Researcher: The target is a bacterial endonuclease: MTWHLYILRCCDGSLYTGIARDLQRRLHEHNHGARGARYTRSRRPVCLAYSERFESHGEALRREHQVKRMRREQKLALIRNPGLG

The starting nanobody, numbered sequentially, is: DVQLVESGGGLVQPGGSLRLSCAASGRTYLTPLMGWFRQAPGKAREFVVAIRLFGNSYDAVSLEGRFTISRDNAKNTVYLQINSLRPEDTAVYYCASGLVTGRSGVGTSSRYDYWGQGTLVTVSS

A model of the two together, with the target as the first chain:
Amino acid sequence: MTWHLYILRCCDGSLYTGIARDLQRRLHEHNHGARGARYTRSRRPVCLAYSERFESHGEALRREHQVKRMRREQKLALIRNPGLG
Amino acid sequence: DVQLVESGGGLVQPGGSLRLSCAASGRTYLTPLMGWFRQAPGKAREFVVAIRLFGNSYDAVSLEGRFTISRDNAKNTVYLQINSLRPEDTAVYYCASGLVTGRSGVGTSSRYDYWGQGTLVTVSS
Repeated sequence: MTWHLYILRCCDGSLYTGIARDLQRRLHEHNHGARGARYTRSRRPVCLAYSERFESHGEALRREHQVKRMRREQKLALIRNPGLG
Repeated sequence: DVQLVESGGGLVQPGGSLRLSCAASGRTYLTPLMGWFRQAPGKAREFVVAIRLFGNSYDAVSLEGRFTISRDNAKNTVYLQINSLRPEDTAVYYCASGLVTGRSGVGTSSRYDYWGQGTLVTVSS
């Protein structure tokens, strides 16, 4: 079962981290309607800056937790030089 | 949805150069990875090069640096500069976009969700 870790870049340049099974649908939700996150609704439009693919929800959750603890400079470095996806 | 429109194809002489463009419109937040593929008559579609919105490009090793991709984010447009054109470069060139930005599988067509209609490049012999 495929899960994705993702980082969005918001209109104000801020970064948002999340996970989803369907990236296309989740990105649409972040940019339209009421189903996005509160953080991103006030900062639309948002674009996908980074993503990683995982075969399990647990792996994606662990990675999300790790990435959310990164400083902005670390997230930007990850975005510029991604690993395997 | 994203619409991708290629332009810049045409007839060129061997050794010449072309610059192809791919303009994205619509839901352009769905274009964090953009790439170029090509398909010669009777052959399988072949990966050429890709670029990420915020990162480096990926290119096919077999093309030996003759193909350079660049991106103008303000215009939602990617460009493919093709130098030292050879008759074997004759193909329809397709622009494509995908959501996953990792390096693994970037040269696989299934990685890309949206495709342009293609632009024909013909290199005369």

All structures and binding effects here are computed, not measured.

The first mutant combines F54Y and R103L. Binder F54, in CDR2, packs against target R9, C47, A49 and I79, while R103, in CDR3, grazes target G83. Is predicted binding lower or higher than the starting design's?

Modeller: Lower, with no reliable pose. A hydroxyl may suit that largely nonpolar patch poorly, but either mutation could be responsible.

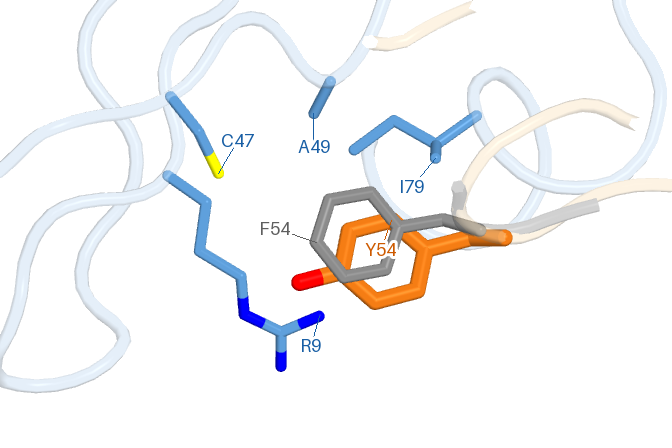
F54Y overlaid on the earlier pose by target R9, C47, A49 and I79, with the old side chain gray, the new orange and target residues blue. Only one of the repeated predictions is pictured each time, with dashes for its possible hydrogen bonds; the discussion ignores those that don't recur across predictions.

Researcher: Does F54V alone, at that same patch, make a better predicted binder?

Modeller: No, a far poorer one, without a dependable pose. Valine probably cannot span the surface the ring covers.

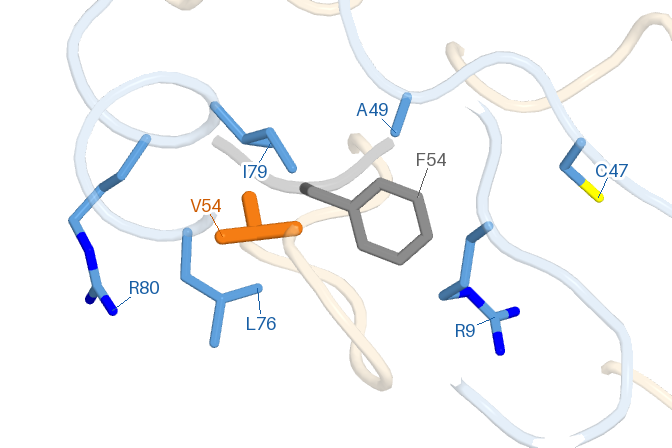
F54V near target R9, C47, A49 and I79.

Researcher: If we put a larger ring there with F54W, do we lose affinity?

Modeller: Yes, predicted affinity falls, though less than with valine, and the placement is uncertain. The patch seems to fit phenylalanine's size and shape best.

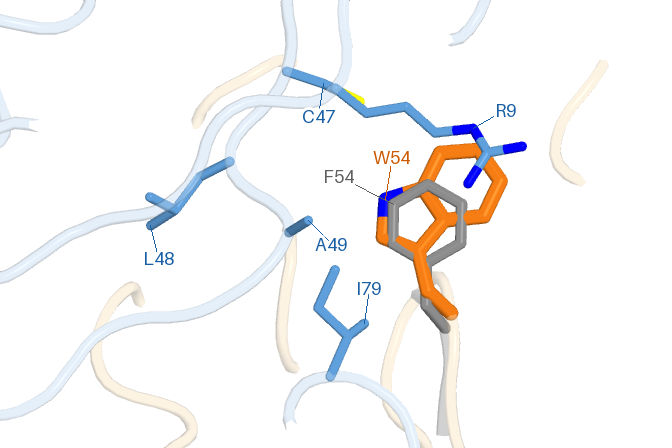
F54W near target R9, C47, A49 and I79.

Researcher: Binder Y29, in CDR1, lies against target L27, H28, N31 and H32 and hydrogen-bonds to H28. How would you categorise Y29T?

Modeller: As strongly affinity-reducing in the prediction, with no settled pose. Threonine keeps a hydroxyl but probably lacks the reach to replace those contacts.

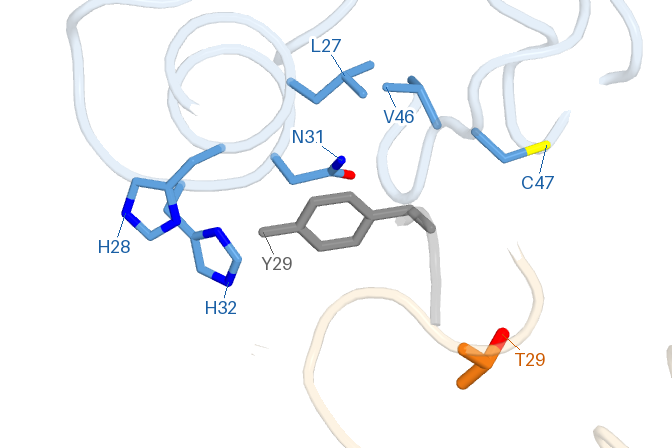
Y29T overlaid on the earlier pose by target L27, H28, N31 and H32.

Researcher: Binder P32, also in CDR1, rests on target L48. Say whether P32G raises binding.

Modeller: It doesn't; predicted binding drops sharply, and no clear pose emerges. Glycine removes the nonpolar ring and probably loosens the loop.

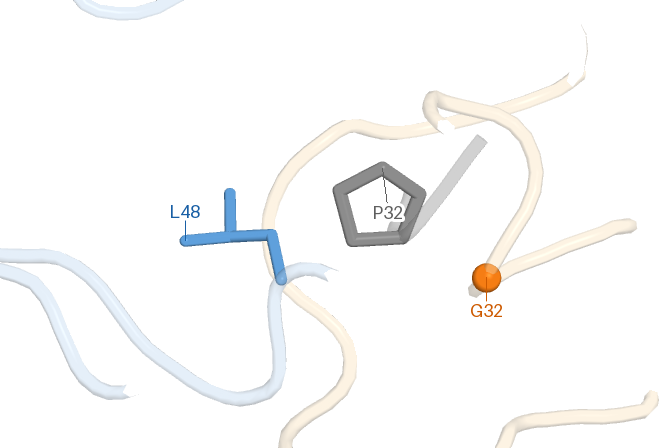
P32G near target L48.

Researcher: Binder V100, in CDR3, only brushes target H4 and S51. How is binding affected by V100S?

Modeller: Negatively, in the model, and the pose is unreliable. Such faint contacts don't explain it, though branched valine may help keep the loop extended.

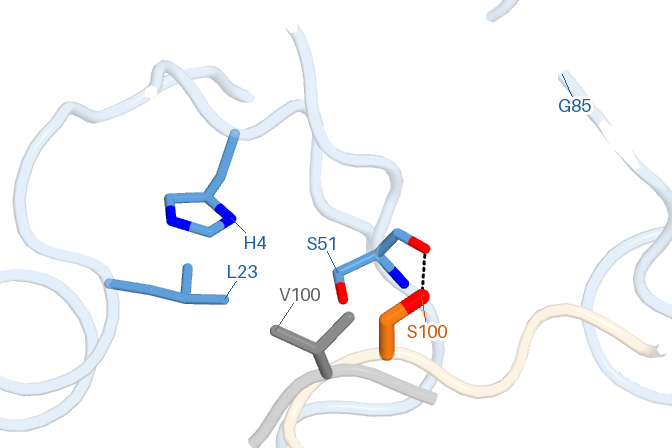
V100S near target H4 and S51.

Researcher: Y29H keeps a ring where the binder's tyrosine meets target H28 and its neighbours. Is binding lower or higher?

Modeller: Predicted binding is lower, though less so than with threonine. With no trustworthy pose, I can only suggest that histidine replaces the tyrosine's contacts incompletely. The starting design remains the best so far.

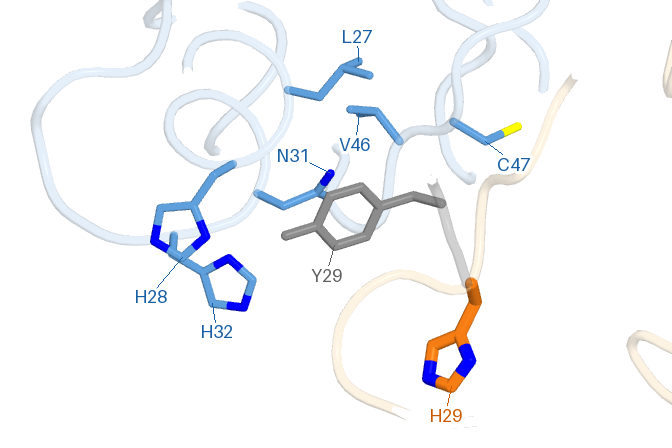
Y29H overlaid on the earlier pose by target L27, H28, N31 and H32.

Researcher: Y29E replaces that same tyrosine, together with R52Y in CDR2. Binder R52 hydrogen-bonds to the backbone of target I79 and R80 and touches P82. Is this a better binder?

Modeller: Yes, it is predicted to be better, and becomes the best design so far. E29 keeps only the packing on target L27, and Y52 only that on P82. Aromatic rings often sit well on proline, but the lost hydrogen bonds leave the gain unexplained, and neither mutation can be credited alone.

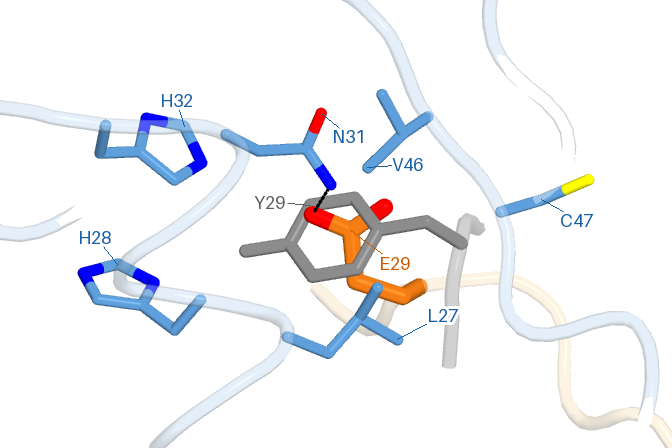
Y29E near target L27, H28, N31 and H32.

Researcher: On that design, E29 touches target L27, and G102 in CDR3 shares a backbone hydrogen bond with target S51. With E29L and G102K, do we lose affinity?

Modeller: Yes, predicted affinity falls steeply, with no convincing pose. A side chain at 102 might disturb the backbone pairing, although the leucine could also be at fault.

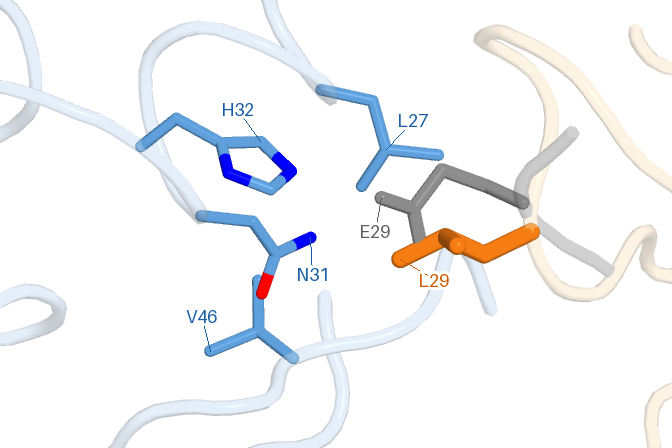
E29L near target L27, N31, H32 and V46.

Researcher: Binder L53, in CDR2, skims target C47 and L48. Binder R103 now packs on target F54 and shares a backbone hydrogen bond with P82. How would you categorise L53R with R103N?

Modeller: As affinity-enhancing in the prediction, so both carry forward. Binder R53 packs on target C47. N103 lies against target E52 and hydrogen-bonds to the backbone of target R53, although binder L99 loses contact with target L48. Asparagine may suit that strand edge, but the mutations' contributions cannot be separated.

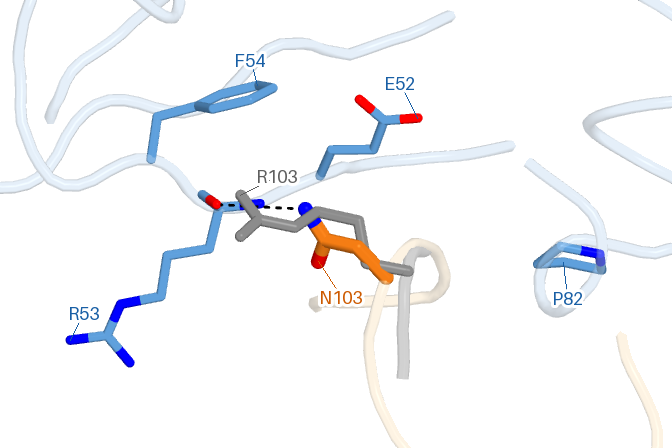
R103N near target E52, R53, F54 and P82.

Researcher: Binder Y52 and T101 both touch target P82, and T101, in CDR3, hydrogen-bonds to target S51 through backbone and side chain. Say whether Y52L with T101H raises binding.

Modeller: It doesn't; modelled binding is far weaker, with no reliable pose. Losing threonine's hydroxyl, tyrosine's ring or both could account for it.

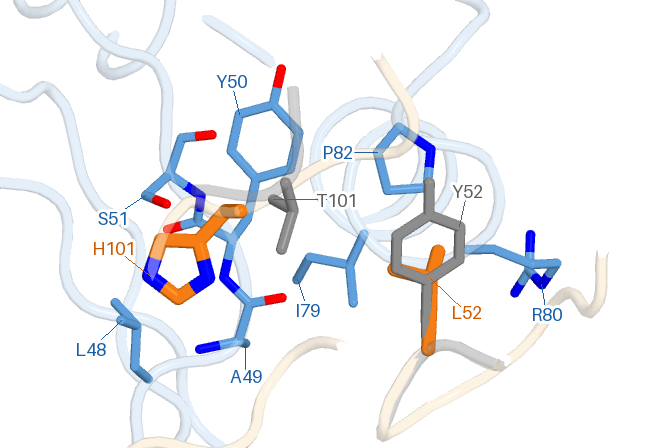
T101H and Y52L overlaid on the earlier pose by target S51 and P82.

Researcher: Binder E29 now packs on target L27 and C47 and pairs backbones with L48, while N103 contacts target E52 and R53. How is binding affected by E29D with N103D?

Modeller: Negatively, by prediction. D29 keeps those contacts, D103 trades asparagine's for a salt bridge to target R53, and binder Y52 gains a hydrogen bond to the backbone of target G83. However, binder L99 stops packing on target Q24. An exposed salt bridge may not repay the losses, though the cause is unclear.

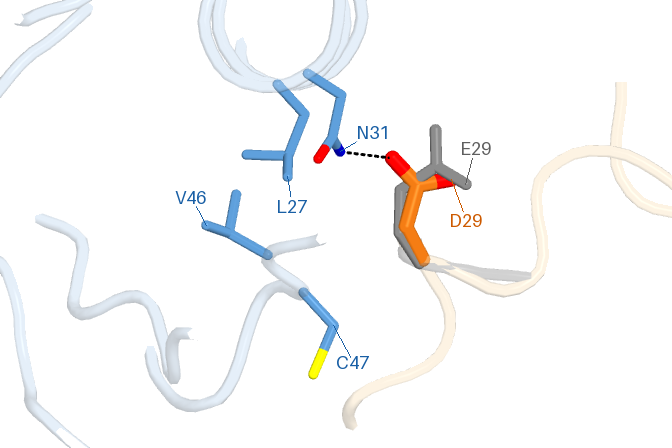
E29D near target L27, N31, V46 and C47.

Researcher: Binder Y58, in CDR2, hydrogen-bonds to target N81. Is binding lower or higher after Y58R?

Modeller: Higher, in the prediction, making this the best design so far. R58 also hydrogen-bonds to N81. Its flexible side chain may approach that loop more comfortably, but the contacts alone don't show why it wins.

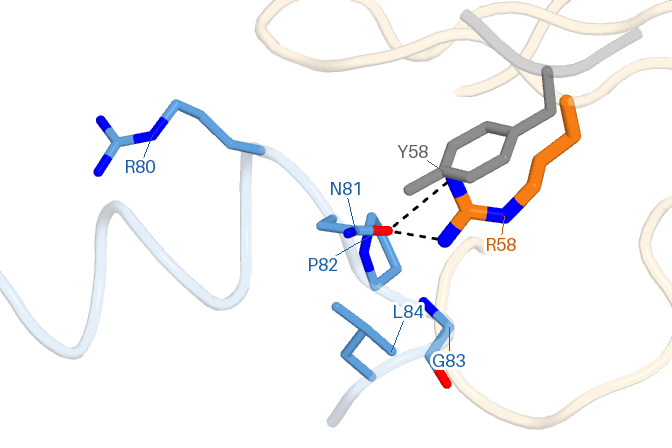
Y58R near target R80, N81 and P82.

Researcher: Binder Y114, in CDR3, hydrogen-bonds to target Q24. Is the Y114L mutant a better binder?

Modeller: No, it is predicted to be much poorer, and its placement is uncertain. Leucine's side chain cannot make that bond, which probably helps anchor CDR3 to the helix.

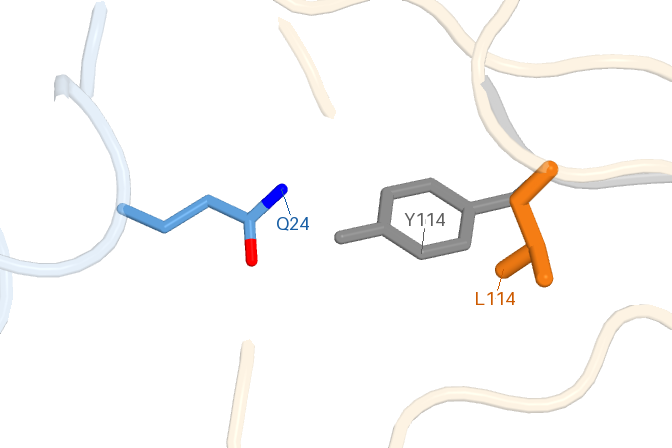
Y114L overlaid on the earlier pose by target Q24.

Researcher: In CDR1, R27 hydrogen-bonds to the backbone of target Q24, and E29 sits against target L27, C47 and L48. With R27L and E29V, do we lose affinity?

Modeller: Yes, predicted affinity falls heavily, without a settled pose. Leucine lacks arginine's hydrogen-bond donors, and valine might disturb the pairing with L48; either could matter.

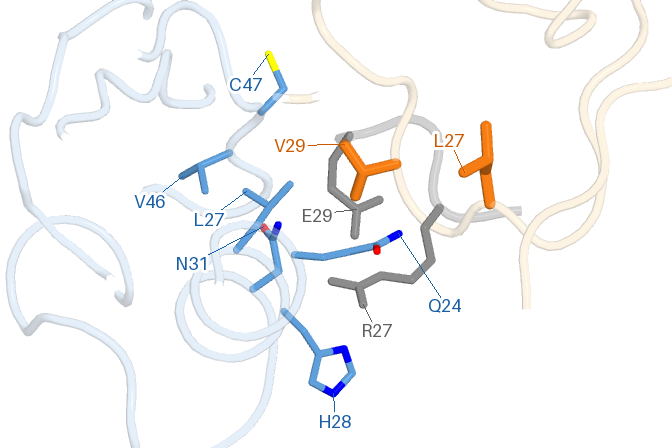
E29V and R27L near target Q24, L27 and C47.

Researcher: How would you categorise E29H alone, replacing the glutamate beside target L27, C47 and L48?

Modeller: As strongly affinity-reducing in the model, with no dependable pose. This isolates position 29, suggesting that glutamate's flexible shape or charge matters, although it forms no salt bridge with the target.

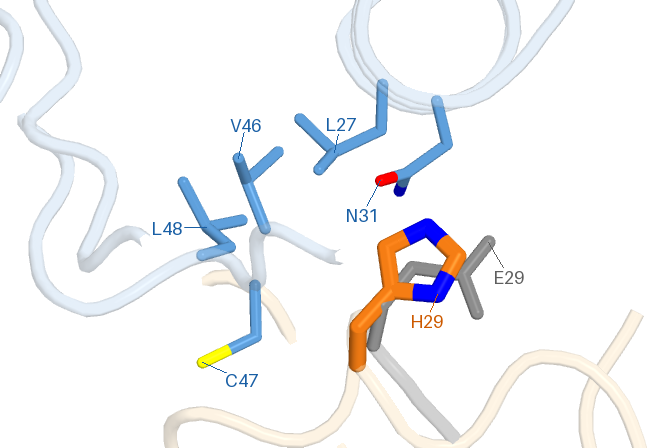
E29H overlaid on the earlier pose by target L27, C47 and L48.

Researcher: E29Y restores the original tyrosine at that spot, alongside N56D in CDR2. Binder N56 shares a backbone hydrogen bond with target R80. Say whether this raises binding.

Modeller: It doesn't; predicted binding is far lower. Y29 finds no stable target contact, D56 only grazes target R80, and binder R27 loses its bond to target Q24. Tyrosine may no longer fit CDR1's arrangement, though N56D could contribute.

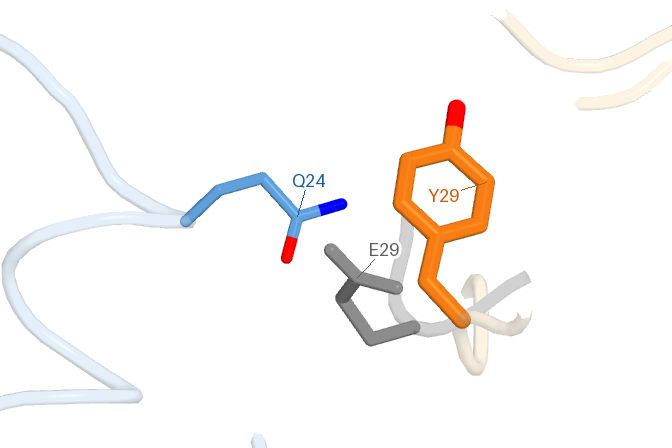
E29Y with the old binder overlaid on the new pose, near target Q24.

Researcher: Which design is best overall, and what does this target want?

Modeller: The best carries Y29E, R52Y, L53R, Y58R and R103N, with a confident modelled interface and far better predicted binding than the start: DVQLVESGGGLVQPGGSLRLSCAASGRTELTPLMGWFRQAPGKAREFVVAIYRFGNSRDAVSLEGRFTISRDNAKNTVYLQINSLRPEDTAVYYCASGLVTGNSGVGTSSRYDYWGQGTLVTVSS

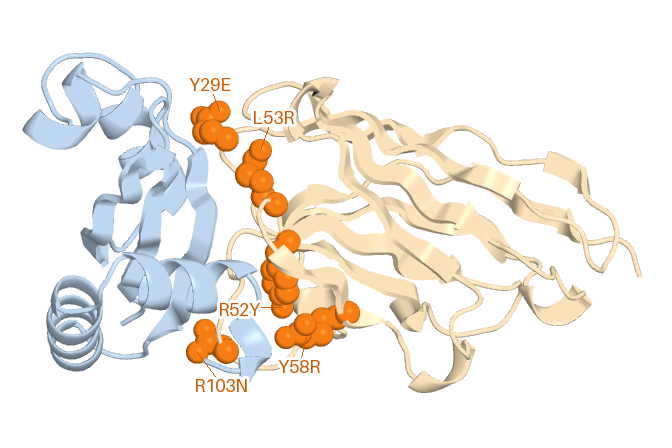
The final complex, with the target pale blue, the binder pale orange and changed side chains as orange spheres.

The predictions favor phenylalanine at binder position 54, over the target's C47, A49 and I79 patch, proline at 32 against target L48, and tyrosine at 114 to hydrogen-bond to target Q24. They favor valine at 100 and keeping T101 and G102, whose backbones pair with target S51. In the final setting they prefer glutamate at 29, beside target L27 and C47, and arginine at 58, reaching target N81. Binder Y52 on target P82, R53 on C47 and N103 along the strand edge are supported only as parts of paired mutations.

They argue against resizing binder F54, removing the P32 ring or making Y114 aliphatic. Paired mutations also caution against losing R27, adding bulk at 101 or 102, and placing aspartate at 56 or 103, even where a salt bridge forms.